# A minibinder at the surface of a host attachment protein

The most distinctive residue at this site is a target aspartate that projects from a helix and meets side chains from two different helices of the binder. Around it lie other acidic residues, a few exposed hydrophobic side chains and stretches of accessible backbone. The target is a host attachment protein from Alphaproteobacteria, or possibly one domain of it, and the binder is a 64-residue miniprotein. The structures here are computed rather than measured, so every effect on binding is a prediction too.

Target sequence: MTELKKGTWVVVTDSEKALFLRNLTDHDDPNLDVFDEEEQENPSDREQGANKPGRMHDTGMGHRSSMDDTDWHELQKERFAADLAEHLYEEAHKGAFDELVLVASPQVLGDLRREMHKEVAAKVVAEVPKTLTNHPVDKIESLVKKELDAA

Starting binder: NPESSDELSEEEIRLLRELRRLVRQARNPRELDEIERLANLYRRRFPNMYRYFMGYLRRNRRFQ

That aspartate is the target's Asp138. From the binder's first helix, Arg20 and Arg24 reach toward it, while Ile13 and Arg17 face a target loop. From the third helix, Tyr56 meets Asp138, with Tyr52, Arg59, Arg62 and Phe63 covering the neighbouring surface. Each candidate is made from, and compared with, the best design so far, which I call the template.

## The third helix and the outskirts of the site

The first candidate carries Arg59→Tyr, in the binder's third helix. The arginine forms a salt bridge with target Glu37 and a hydrogen bond to the backbone of target His135. Relative to the template, predicted binding improves, and the substitution is carried forward.

The tyrosine gives up the salt bridge but keeps the backbone hydrogen bond, and it settles against the target's Leu19, Val34, Pro136 and Val137. Covering this hydrophobic patch is probably worth more than an ion pair that must compete with water.

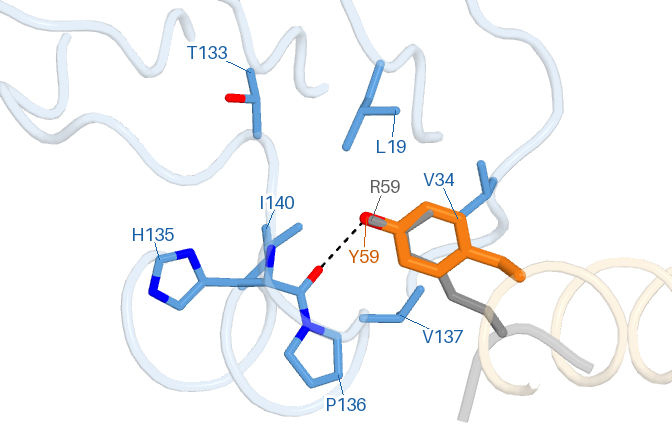
Arg59→Tyr, with the old side chain in gray, the new one in orange, and target residues including Leu19, Val34, His135, Pro136 and Val137 in blue. Each close-up shows one of several predicted models, with close polar atoms joined by dashes; the text counts only contacts that most of the models share.

Asn40→Arg changes the binder's second helix, where the asparagine has no lasting contact with the target. By prediction, this variant should bind about as well as the template, and it is not adopted. The arginine finds no steady partner either, presumably because it sits too far from the target's acidic groups.

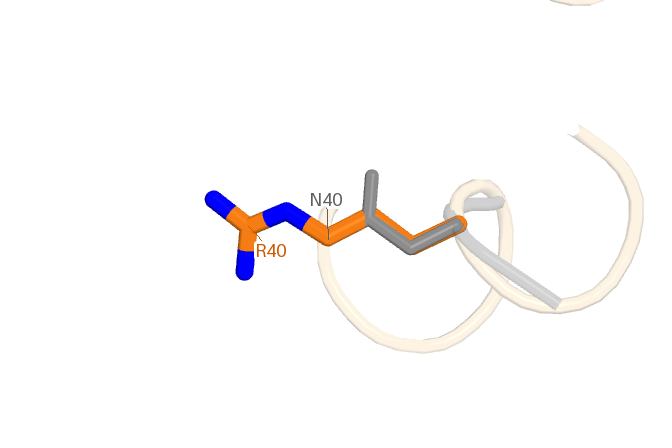
Asn40→Arg, with no target residue near enough to be drawn.

Glu7→Met lies in the loop ahead of the first helix, where the glutamate rests against target Lys6 and pairs with its charge. Our model estimates that binding is essentially unchanged, so Glu7 stays. Methionine makes no persistent contact, which suggests that this peripheral salt bridge contributes little.

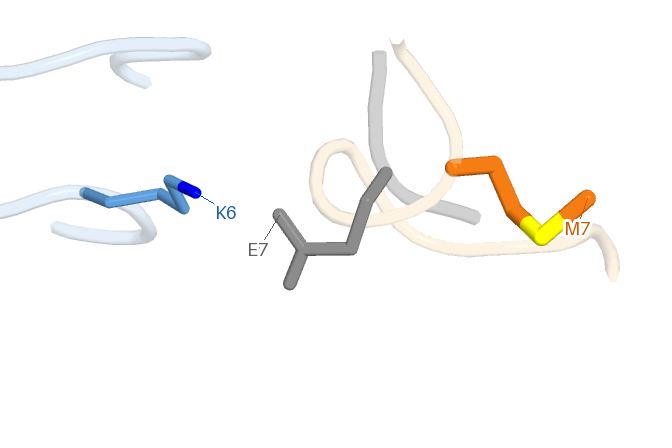
Glu7→Met beside the target's Lys6.

In the third helix, Gly55→Ser adds a side chain where glycine has no regular contact with the target. This candidate is predicted to bind more tightly than the template and takes its place. The serine forms a hydrogen bond to the backbone of Val34, in a target strand. That bond may account for the gain, although replacing a flexible glycine could also steady the helix.

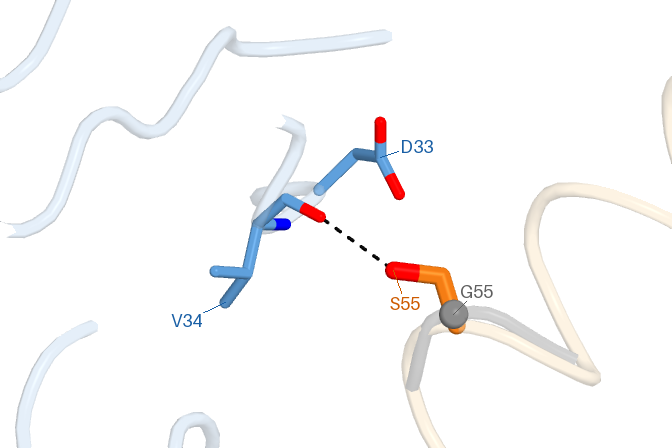
Gly55→Ser next to target Asp33 and Val34.

Ile13→Val shortens a first-helix side chain that leans on target Thr25. In the model, the substitution seems to leave affinity intact, and the template keeps Ile13. Valine still reaches the threonine, so the extra carbon is apparently dispensable.

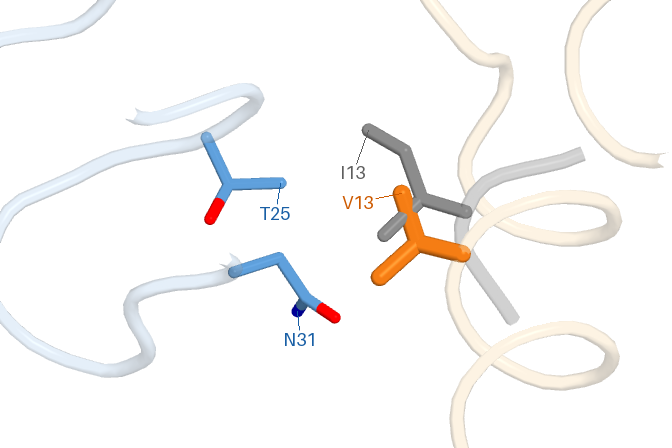
Ile13→Val with the target's Thr25 and Asn31.

## The aromatic face of the third helix

Phe63→Tyr adds a hydroxyl to the binder ring that lies along the target loop of Asn134, His135 and Pro136. Applied to the template, it strongly disfavors predicted binding and is dropped. Tyrosine touches the same residues, so the contacts do not explain the loss. One possibility is that the hydroxyl sheds water without finding a partner in return.

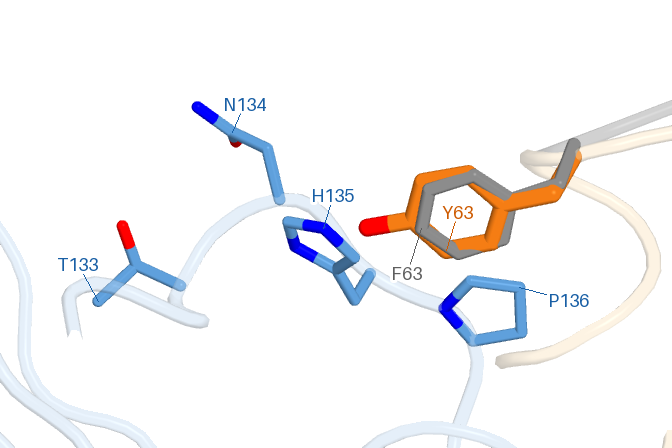
Phe63→Tyr against target Thr133, Asn134, His135 and Pro136.

Tyr56→Phe makes the opposite chemical change. Here the binder's tyrosine lies against target Val137 and Asp138 and forms a hydrogen bond with the aspartate. Computed binding deteriorates sharply relative to the template, which retains Tyr56. Phenylalanine preserves the packing but cannot make the hydrogen bond. Since only the hydroxyl differs, the likely cost is leaving a carboxylate beside a nonpolar ring that offers it no donor.

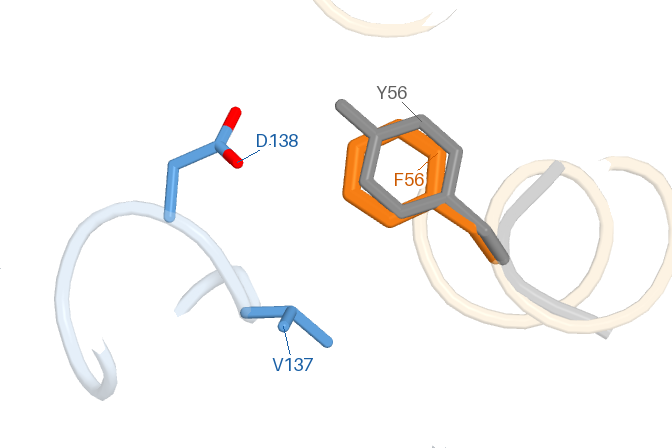
Tyr56→Phe beside the target's Val137 and Asp138.

Tyr52→Leu replaces a binder ring that covers target Leu24 and Asp33. The variant is expected to bind less tightly than the template and is set aside. Leucine touches the same target residues, and the binder's Arg20 even gains a hydrogen bond to the backbone of target Leu32. I suspect that the smaller, branched side chain covers this surface less fully than a flat ring does.

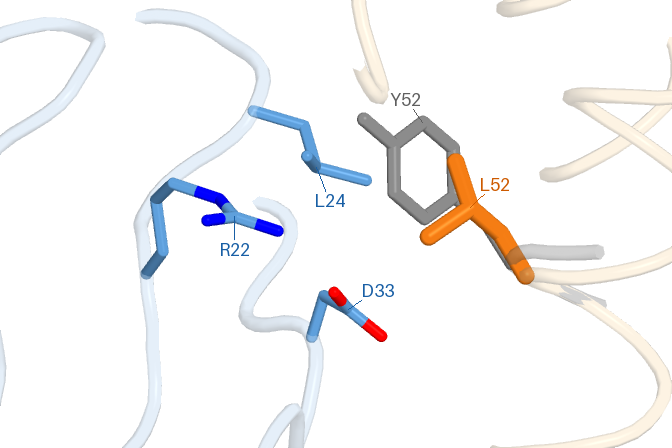
Tyr52→Leu with target Arg22, Leu24 and Asp33.

Tyr59→Ile revisits the binder tyrosine that spans the target's Leu19, Val34, Pro136 and Val137 and bonds to the His135 backbone. The model estimates no real change in binding, and Tyr59 remains.

Isoleucine holds on to Val34 and Val137 only and loses the hydrogen bond, while the binder's Arg58 picks up a salt bridge to target Glu37. Taking arginine, tyrosine and isoleucine together, hydrophobic contact looks like the main requirement at this position, though the new salt bridge may be offsetting some loss.

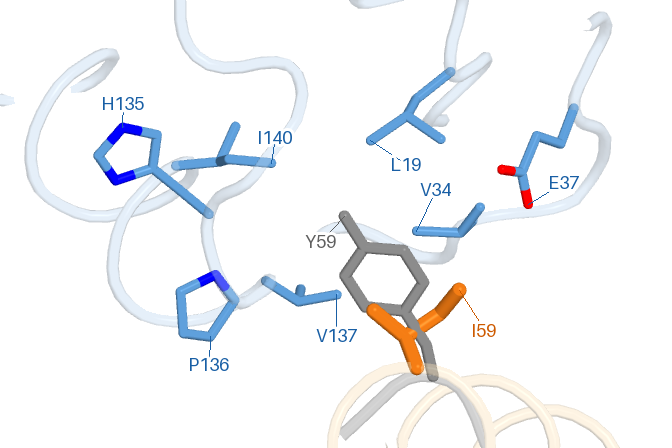
Tyr59→Ile among target residues including Leu19, Val34, Glu37, His135 and Val137.

## The first helix and the target's strand edge

Leu16→Tyr enlarges a first-helix residue that only grazes target Leu24 and Asn31. The resulting binder is predicted to hold the target more tightly, and it becomes the template. The tyrosine sits firmly against both residues, so its longer, broader side chain probably fills a gap that leucine leaves open.

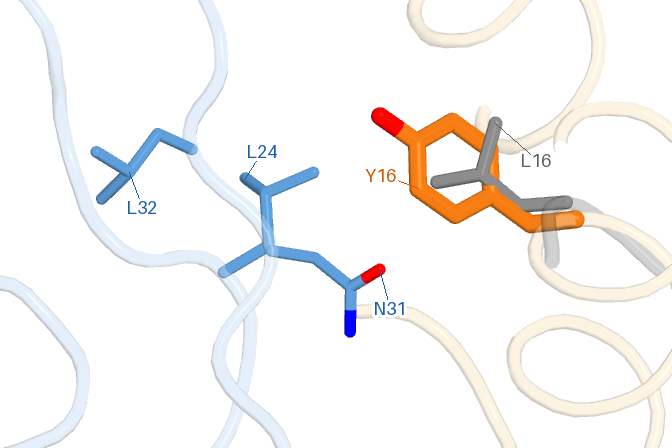
Leu16→Tyr near the target's Leu24, Asn31 and Leu32.

One turn along the binder helix comes Arg20→Gln. The arginine donates a hydrogen bond to target Asn31 and forms salt bridges with target Asp138 and Glu141. The substitution seems to diminish modelled affinity severely and is not kept.

Glutamine merely brushes Asn31, and the disturbance spreads: the binder's Ile13 loses target Thr25, its Arg24 loses a salt bridge to Asp138, and its Tyr56 no longer lies against that aspartate. I infer that arginine's reach and charge both satisfy the acidic patch and help seat the rest of the binder.

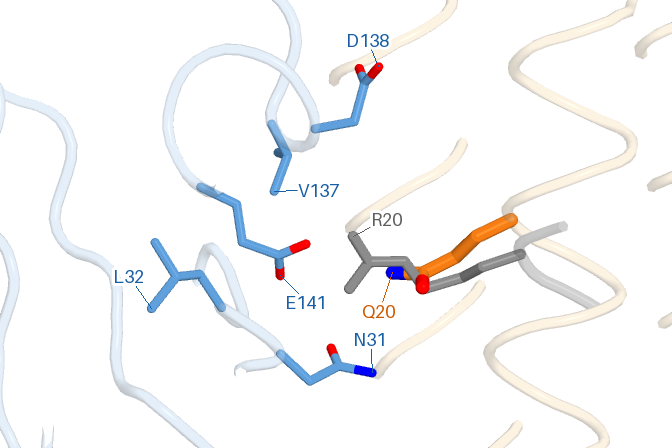
Arg20→Gln facing target residues including Asn31, Asp138 and Glu141.

Ser55→Ile alters the third-helix serine, which in the current template forms hydrogen bonds with target Asp33 and the Val34 backbone. Applied to that template, it is computed to disfavor binding heavily, so serine stays.

Isoleucine contacts Val34 but makes neither bond. The binder's Tyr16 also loses its packing with target Asn31, as does Tyr59 with Val34, although Arg20 gains a hydrogen bond to the target's Leu32 backbone. Read alongside glycine, this suggests a tight, polar spot where a small hydroxyl helps and nonpolar bulk displaces nearby contacts.

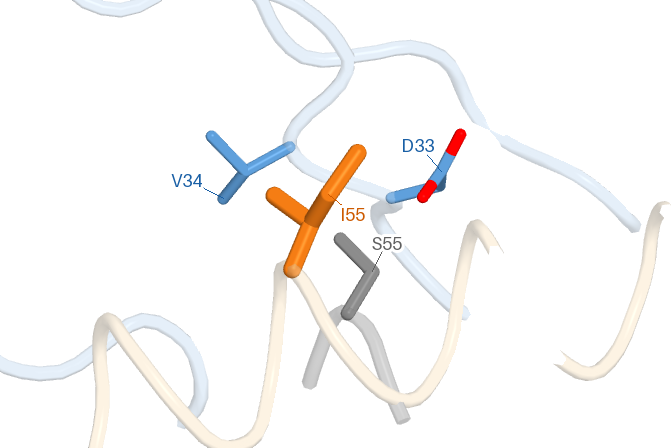
Ser55→Ile beside the target's Asp33 and Val34.

Arg17→Lys exchanges one positive residue for another in the first helix. The arginine lies along target Asp29 and bonds to its backbone. Relative to the template, predicted binding is about unchanged, and Arg17 is retained. Lysine forms a salt bridge with the same aspartate, apparently a fair trade for the lost contacts.

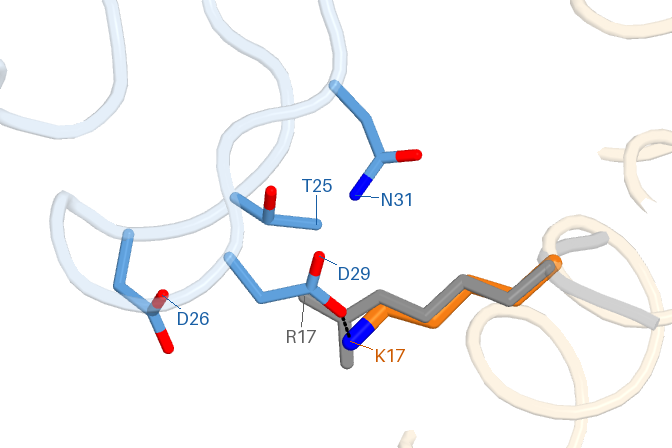
Arg17→Lys with target Thr25, Asp26, Asp29 and Asn31.

Tyr16→Arg puts a charged side chain in place of the binder ring resting on target Leu24 and Asn31. According to the model, this candidate should bind far less tightly than the template, and it is discarded. Arginine makes a hydrogen bond to Asn31 but loses the packing against both residues. With leucine also falling short of tyrosine, the position appears to reward a broad, largely nonpolar surface.

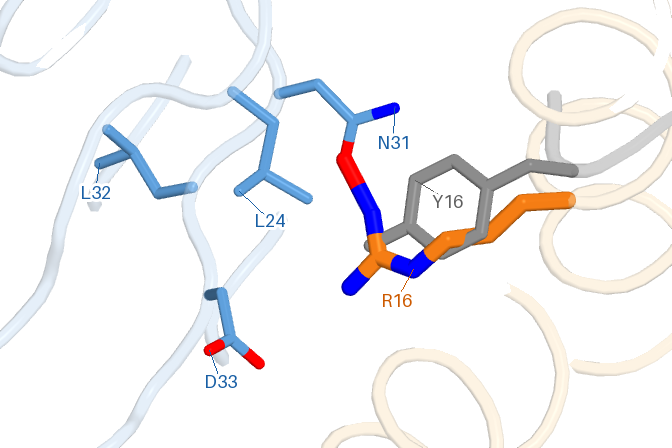
Tyr16→Arg near the target's Leu24, Asn31, Leu32 and Asp33.

## Around the target's Asp138

Arg24→Tyr replaces a first-helix arginine that both touches target Asp138 and pairs with its charge. The model estimates that binding is diminished, so the template keeps Arg24. Tyrosine still lies against the aspartate, but it is neutral, and the missing salt bridge is the likeliest cause.

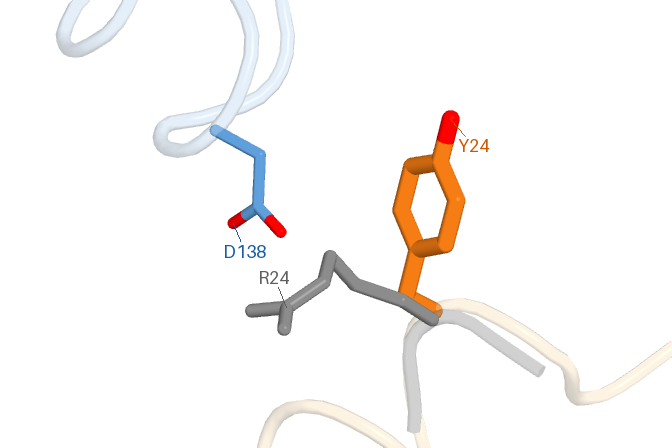
Arg24→Tyr next to target Asp138.

Tyr56→Thr shrinks the third-helix residue that contacts target Val137 and Asp138 and offers its hydroxyl to the latter. This variant is predicted to bind about as tightly as the template, which stays as it is.

Threonine keeps the contact with Val137 and forms hydrogen bonds with target Asp33 and the Val34 backbone instead. Meanwhile the binder's Tyr16 gains packing and a hydrogen bond with Asp33, and its Arg17 takes over from Ile13 against target Thr25. Given how poorly phenylalanine fares here, a hydroxyl with a partner may matter more than the ring, though the surrounding adjustments could also compensate.

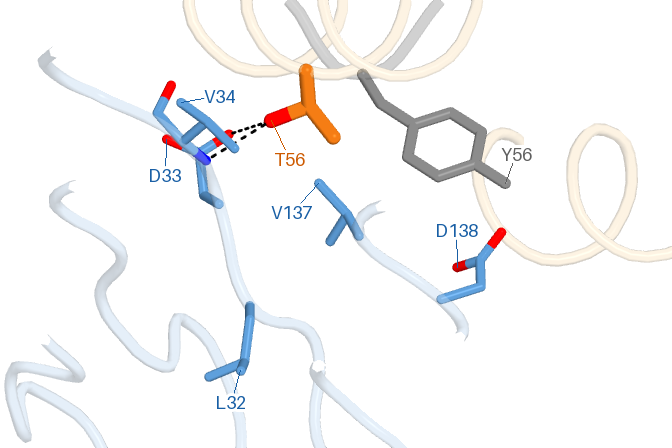
Tyr56→Thr among the target's Leu32, Asp33, Val34, Val137 and Asp138.

## The interface as a whole

The best design overall combines Arg59→Tyr, Gly55→Ser and Leu16→Tyr. It is predicted to bind far better than the starting binder, and its interface is modelled with confidence.

Final binder: NPESSDELSEEEIRLYRELRRLVRQARNPRELDEIERLANLYRRRFPNMYRYFMSYLRYNRRFQ

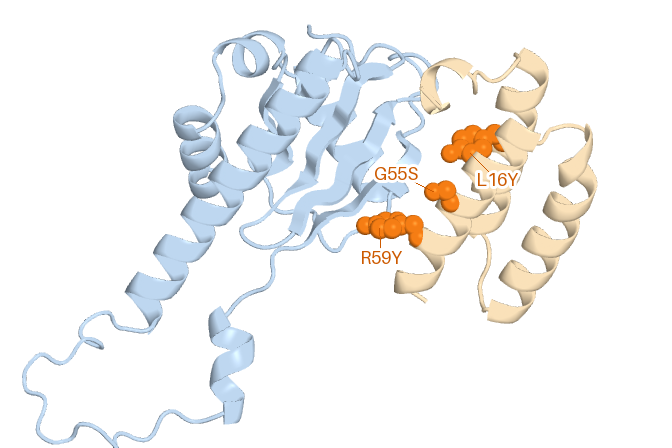
The final complex, with the target in pale blue, the binder in pale orange and the side chains that differ from the start as orange spheres.

The predictions favor a binder that answers the target's Asp138 and Glu141 with positive charge, above all from Arg20, with support from Arg24. They also favor broad rings at binder positions 16 and 52 over target Leu24, a hydrophobic side chain at 59 against target Val34 and Val137, and phenylalanine at 63 along the loop around target His135. Binder position 55 does best with a small hydroxyl-bearing residue facing the target strand, while 56 accepts tyrosine or threonine, each finding its own hydrogen-bond partners. Positions 7, 13, 17 and 40 tolerate the substitutions tried.

In the binder, the predictions argue against neutral replacements at 20 and 24, arginine at 16, leucine at 52, nonpolar bulk at 55, removing the hydroxyl at 56 and adding one at 63.